User: The target is a PaaI family thioesterase: MKTLGAQLISITKGEVVISCTLNDTLTQQHGYFHAGVITSIADVACGYAALSTMPDGSDVLTVEFKTNFIRAAETDTIVAKGSVIKSGRTLTFCEGVVTNKAEDVIYATMQATMICLKPKL
The starting minibinder is: HHSILQELLADLHFNMIEIIAELAKKEEDKKGDKGDKDDDKFSAKELIKLAAKFQKHFEKRLSQ

Predicted complex (target, then binder):
């Protein structure tokens, strides 16, 4: 049965959407997501979005990000959308947004810079 | 705390690879339908390569 807390919702070139749900088998005593989880899911969405635009065999590293926590995520499920804003030769600039399931409440925003690691030739 | 987040991210990774593989099979079954002009979508070949990139990325994160 599904025991996953997070899953890929969609992927297109330069955009990754991930949902994350508190585990059904755990007691949800607080009913909200910690800032670290929110930040990590947004970073992952941005990183994979950036990687999806990079050449075959490339890898990605996060250079920097800034997270603004807009509203407490008092919900069972969040959705993180990572989008490439600009893909340069070396640096890729991304935007992340973390919302509720319906995508009408914003919990956090992220701006992230990713660096492309080319394969050794 | 740290290991719980790692477990969450690992589960996400395996889900992503599974879904990308399923999408690649769907795109492969559209042979003869080369009229898909959505530049944002991945072809079957691109999805296979994407899965390989994501797998390699995840393996490096685990080794750190």
């Amino acid at each position: 049965m599904k025991t996953l807390g997070a899953q890929l919702i969609s992927i297109t070139k330069g955009e990754v959407v991930i949902s994350c749900t508190l585990n059904d088998t755990l007691t949800q005593q607080h009913g909200y997501f910690h800032a670290g989880v929110i930040t990590s899911i947004a970073d992952v969405a941005c990183g994979y979005a950036a990687l999806s635009t990079m050449p075959d065999g490339s890898d990605v590293l996060t250079v920097e990000f800034k997270t603004n926590f807009i509203r407490a995520a008092e919900t069972d499920t969040i959705v993180a959308k990572g989008s490439v804003i600009k893909s340069g030769r070396t640096l890729t600039f991304c935007e992340g947004v973390v919302t509720n399931k319906a995508e009408d409440v914003i919990y956090a925003t992220m701006q992230a810079t990713m660096i492309c690691l080319k394969p050794k030739l | 705390h740290h290991s719980i987040l790692q477990e969450l991210l690992a589960d996400l990774h395996f889900n992503m690879i599974e879904i990308i593989a399923e999408l690649a099979k769907k795109e492969e079954d559209k042979k003869g339908d080369k009229g898909d002009k959505d530049d944002d979508k991945f072809s079957a070949k691109e999805l296979i390569k994407l899965a390989a990139k994501f797998q390699k990325h995840f393996e490096k994160r685990l080794s750190q």
How does it sit?

Model: All structures and outcomes here are computed predictions, not measurements. The binder's first helix lays Leu8, Leu12 and Met16 along a target strand. Its loop sets Phe42 against target Ile11, Thr12 and Lys13, and its second helix covers target Tyr48, Leu51 and Ser52.

User: Each step makes swaps in the parent, the best binder so far. If we make Phe42→Asp, Lys49→Arg and Lys53→Asn, do we lose affinity?

Model: Yes, predicted affinity falls sharply, with no reliable pose. Aspartate may not replace Phe42's packing, and asparagine may fall short of Lys53's backbone partners, target Leu51 and Met54. Arginine could still pair with target Asp56.

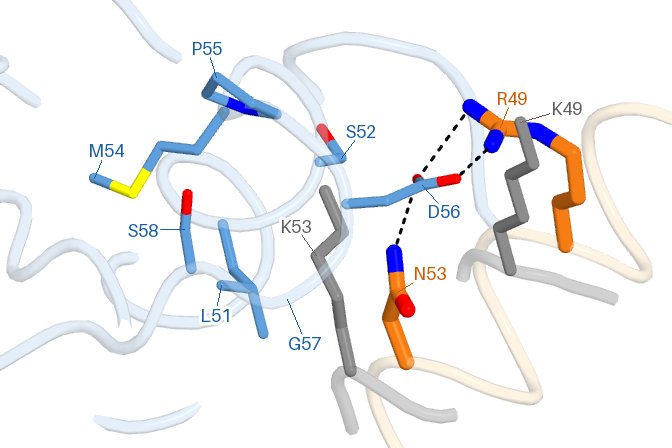
Lys53→Asn and Lys49→Arg near target Leu51, Met54 and Asp56, with old side chains gray, new ones orange and target residues blue. Each close-up shows one of several predicted models, with close polar atoms joined by dashes; the text goes by what most predictions agree on, which may be fewer bonds.

User: Tell me what Lys41→Leu with Glu46→Tyr does to affinity.

Model: It lowers predicted affinity greatly, leaving the placement uncertain. Lys41 only grazes target Lys13, while Glu46 forms a salt bridge with it. Either new side chain could be responsible.

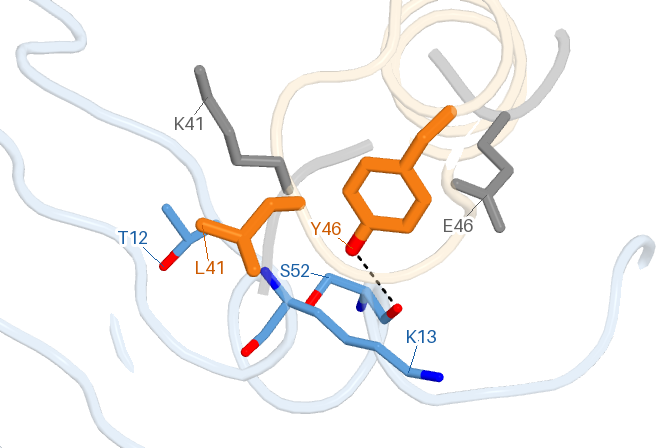
Glu46→Tyr and Lys41→Leu near target Thr12, Lys13 and Ser52.

User: What would you expect from His13→Tyr and Phe54→Glu?

Model: Much weaker predicted binding, without a dependable pose. His13 is peripheral, but Phe54 nestles among target Ile11, Tyr48 and Leu51, where burying a charge is probably costly.

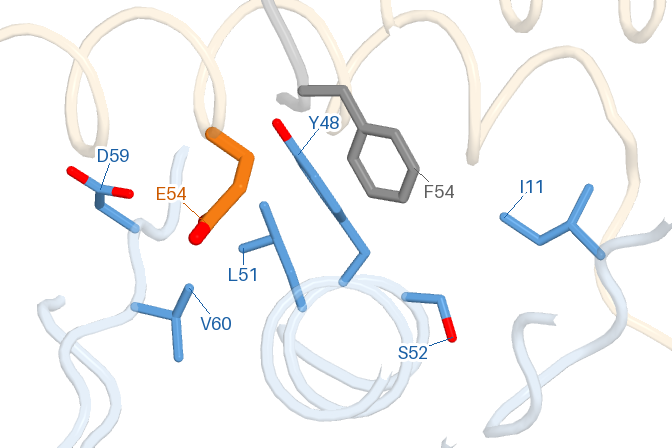
Phe54→Glu, overlaid on the parent's pose, near target Ile11, Tyr48 and Leu51.

User: Should Leu5→Phe and Lys41→Met go into affinity maturation?

Model: No; they are predicted to undermine binding. Leu5 rests on target Ser40, where a rigid ring might fit poorly, but no trustworthy pose emerges to separate the swaps.

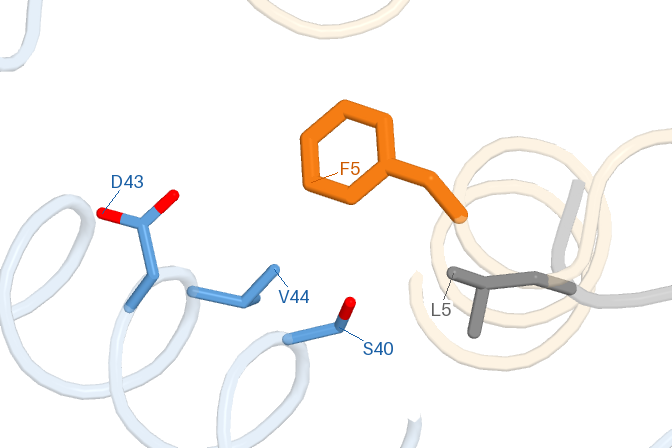
Leu5→Phe near target Ser40, Asp43 and Val44.

User: Up, down or flat: how do Asp11→Ala and Ile19→Thr affect binding?

Model: Up, in the prediction, making this the new parent. Ala11 keeps the contact with target Leu4, and Thr19 that with target Leu8. Removing a charge beside a leucine may help.

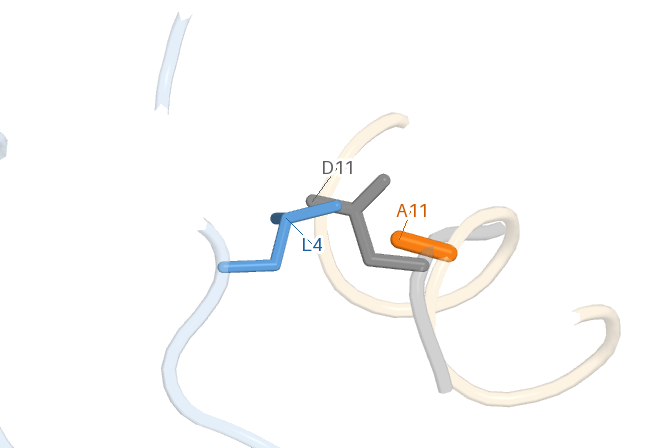
Asp11→Ala beside target Leu4.

User: Do Asp40→Asn, Glu46→Tyr and Arg61→Glu cost affinity?

Model: Yes, modelled affinity falls. Salt bridges to target Lys13 and Asp59 disappear, as does Asp40's backbone hydrogen bond to that lysine. Tyr46's new bond to the backbone of target Ser52 apparently cannot compensate.

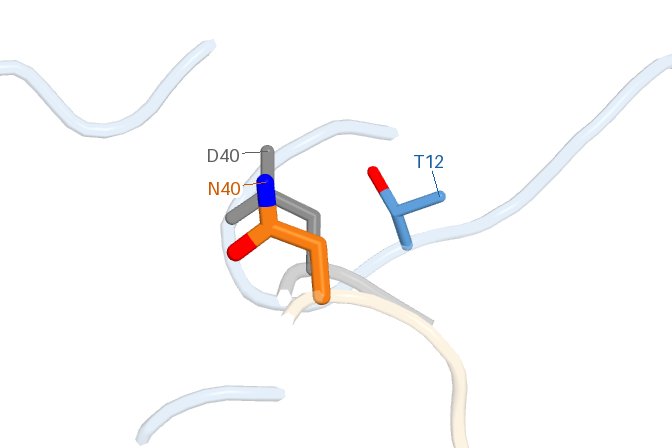
Asp40→Asn beside target Thr12.

User: What do His13→Arg and Phe42→Tyr do to affinity?

Model: They lower it steeply in the model. Tyr42 retains the ring's packing and adds a hydrogen bond to target Ser52, but Arg13 loses histidine's packing and hydrogen bond with target Tyr48. First-helix contacts also shift, so the cause is unresolved.

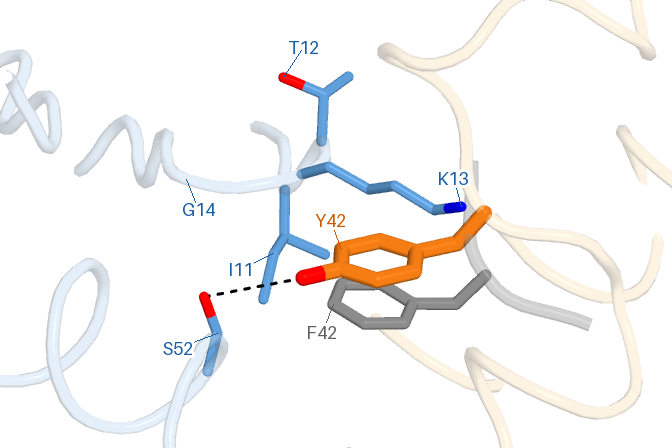
Phe42→Tyr near target Ile11, Lys13 and Ser52.

User: How would you expect Leu23→Met and Lys60→Arg to affect binding?

Model: I expect them to strengthen it, and both join the parent. Two glancing contacts become firmer: Met23 packs against target Ile11, and Arg60 forms a salt bridge with target Asp59. Longer reach plausibly helps both.

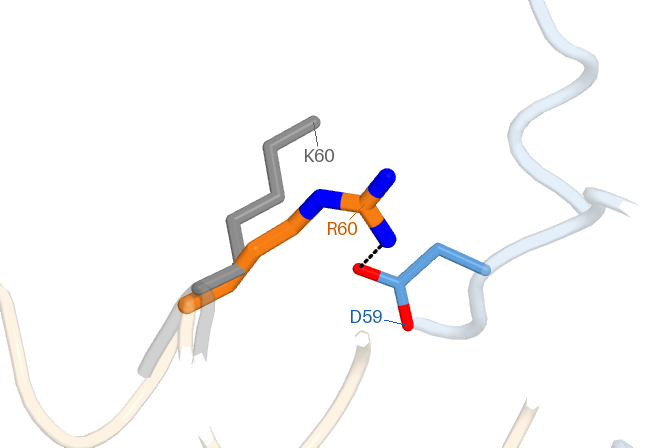
Lys60→Arg beside target Asp59.

User: Are Asp36→Pro and Lys41→Glu worth including?

Model: Optional; predicted binding is about the same, so the parent stays. Before and after, binder position 36 has no lasting contact and 41 merely brushes target Lys13.

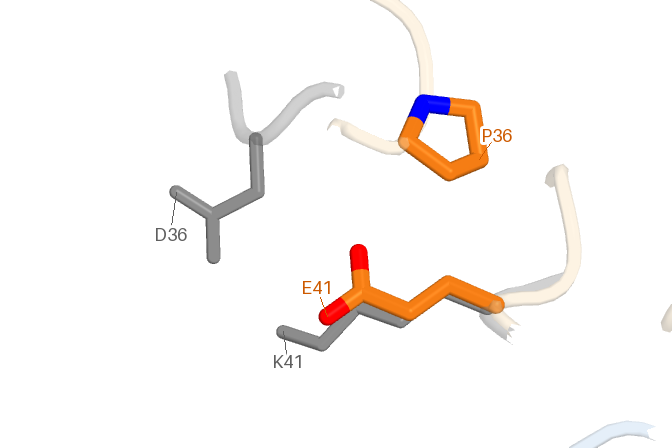
Lys41→Glu and Asp36→Pro, with no target residue close enough to draw.

User: Up, down or flat for Glu46→Ala and Phe58→Leu?

Model: Flat, as computed, and neither is kept. The salt bridge to target Lys13 and a faint touch on target Tyr48 both seem dispensable. Losing that bridge alone therefore probably doesn't explain the Tyr46 variants.

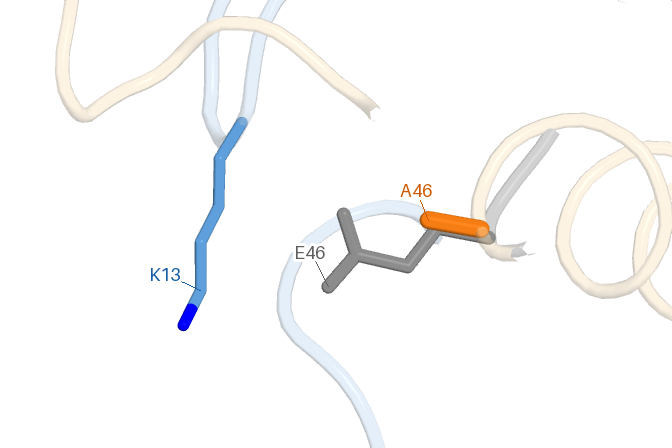
Glu46→Ala beside target Lys13.

User: If we make Thr19→Phe and Leu50→Lys, does affinity suffer?

Model: Yes, predicted affinity plunges, and no convincing pose remains. Leu50 lies against target Ile11 and Ser52, where lysine would probably bury a charge. Phe19 might also crowd target Leu8.

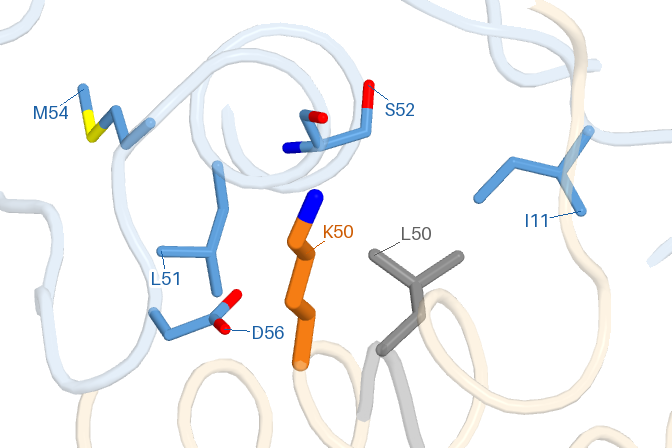
Leu50→Lys, overlaid on the parent's pose, near target Ile11 and Ser52.

User: Tell me what Ile4→Pro with Leu5→Lys does.

Model: It leaves predicted affinity about level, so the parent stands. Lys5 trades leucine's contacts with target Val37 and Ser40 for packing on target Val44 and a salt bridge to target Asp43. Pro4 meets target Val37, though proline can strain a helix.

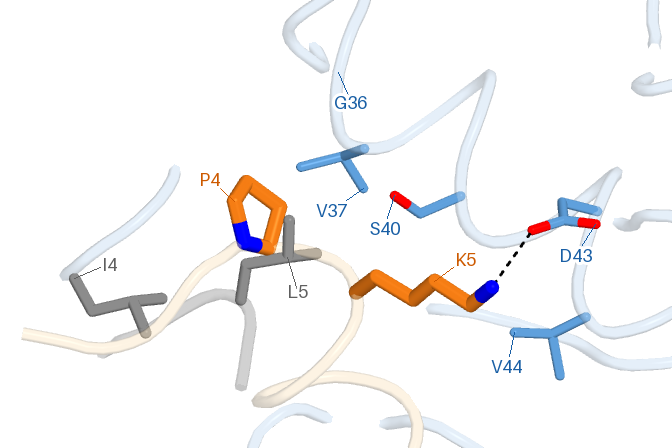
Leu5→Lys and Ile4→Pro near target Val37, Asp43 and Val44, with the old binder overlaid on the new pose.

User: What would you expect of Leu5→Lys with Asp39→Pro and Ser43→Thr?

Model: Stronger predicted binding; all three carry forward. Lys5 again pairs with target Asp43, while the retained Ile4 settles on target Gly36 and Val37. The loop swaps gain no contacts but could affect loop shape, so lysine cannot take sole credit.

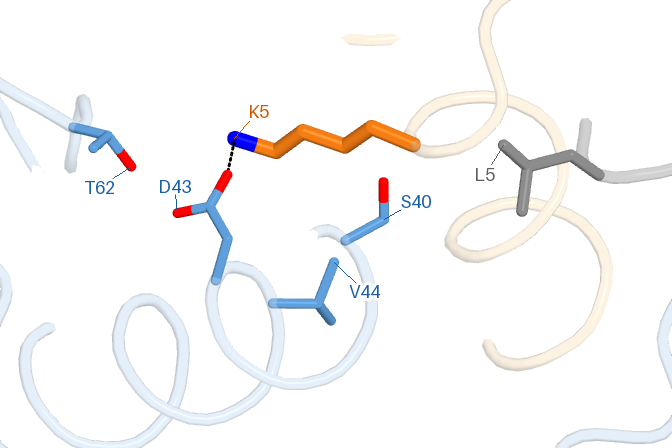
Leu5→Lys near target Asp43 and Val44, with the old binder overlaid on the new pose.

User: Should Asn15→Asp and Lys49→Glu go in?

Model: Optional; modelled binding hardly moves, and the parent is retained. Asp15 preserves the hydrogen bond to the backbone of target Leu8. Glu49 replaces a salt bridge with a like charge beside target Asp56, suggesting that pairing matters little.

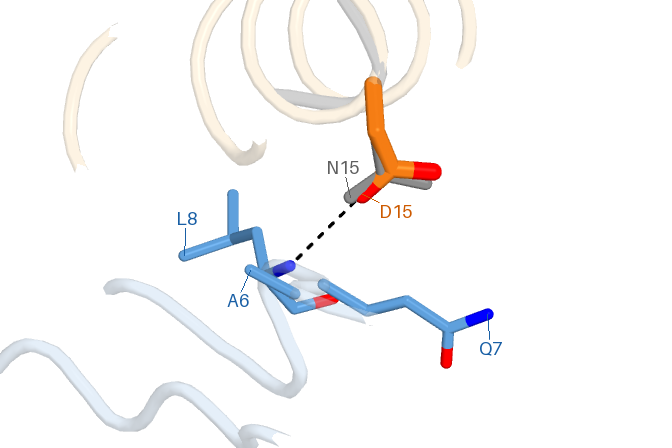
Asn15→Asp near target Ala6, Gln7 and Leu8.

User: Up, down or flat for Thr19→Ser, Leu50→Ala and Arg61→Lys?

Model: Far down, by prediction. Ser19 still touches target Leu8, but Ala50 no longer reaches target Ile11 and Ser52, and Lys61 drops the salt bridge to target Asp59. Either loss could matter.

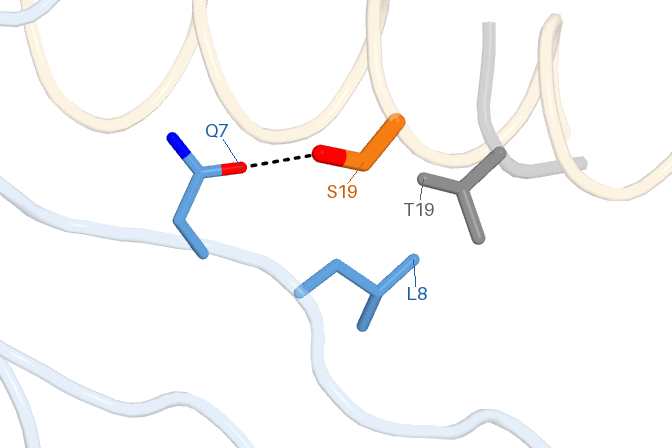
Thr19→Ser near target Gln7 and Leu8.

User: Do we lose affinity with Lys5→Phe, Ala11→Met and Lys53→Val?

Model: Yes, the computed loss is large. Phe5 gives up the salt bridge to target Asp43, and Val53 cannot supply lysine's hydrogen bonds to the backbone of target Leu51 and Met54. Met11's packing on target Leu4 apparently doesn't offset this.

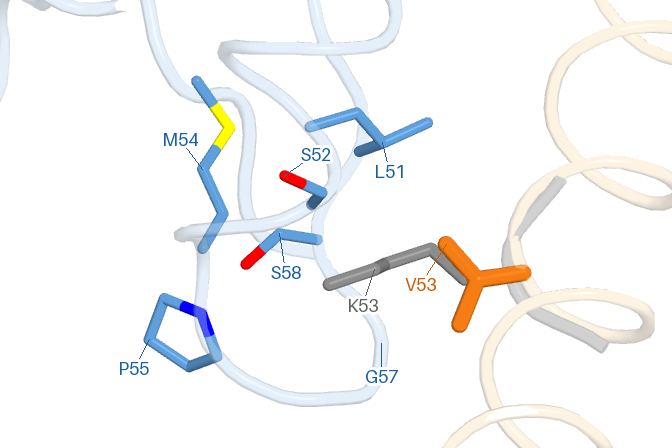
Lys53→Val near target Leu51, Met54 and Ser58.

User: What do Glu7→Leu and Leu8→Ile do to affinity?

Model: They raise predicted affinity, and both are kept. Leu7 lightly touches target Leu4, where glutamate had no stable contact. Ile8 leaves that leucine but stays on target Ser40, Ile41 and Val44. Asn15 and Arg61 gain hydrogen bonds to the backbone of target Ala6 and Val60, respectively, so the binder may seat better overall.

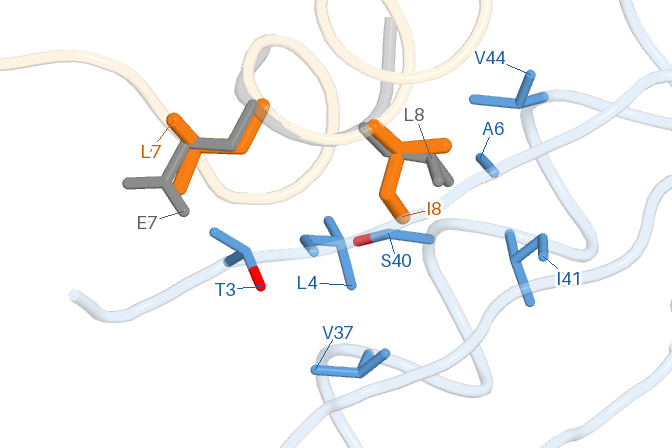
Leu8→Ile and Glu7→Leu near target Leu4, Ser40, Ile41 and Val44.

User: Which design is best overall?

Model: The one from that step, predicted to bind far better than the start: HHSIKQLILAALHFNMIETIAEMAKKEEDKKGDKGDKDPDKFTAKELIKLAAKFQKHFERRLSQ

It carries Leu5→Lys, Glu7→Leu, Leu8→Ile, Asp11→Ala, Ile19→Thr, Leu23→Met, Asp39→Pro, Ser43→Thr and Lys60→Arg, and its interface is modelled with confidence.

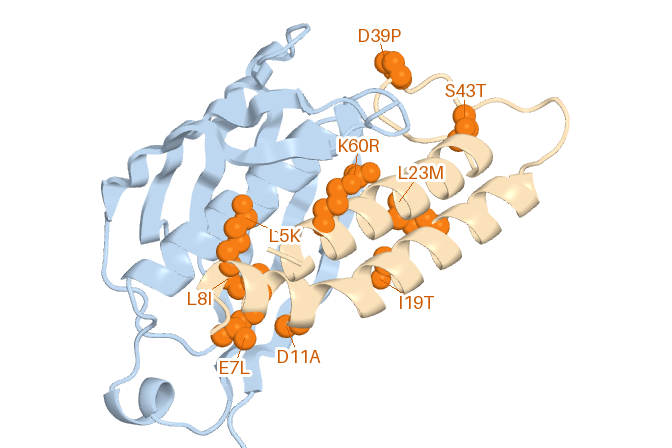
The final complex, with the target pale blue, the binder pale orange and side chains changed from the start as orange spheres.

User: What does this target want from a binder?

Model: The predictions favor a hydrophobic core: binder Ile4 and Ile8 along the target helix spanning Gly36 to Val44, Leu12 and Met16 on target Leu8 and Tyr48, and Met23, Phe42, Leu50 and Phe54 around target Ile11.

Around that core they favor long, positive side chains: Lys5 at target Asp43, Lys53 at the backbone of target Leu51 and Met54, and Arg60 and Arg61 at target Asp59. The salt bridges from binder positions 46 and 49 look optional.

Since the swaps come in groups, individual blame is inferred. Still, the predictions argue against charges at binder positions 42, 50 and 54, shorter side chains at 50 or 53, phenylalanine at 5 and tyrosine at 46.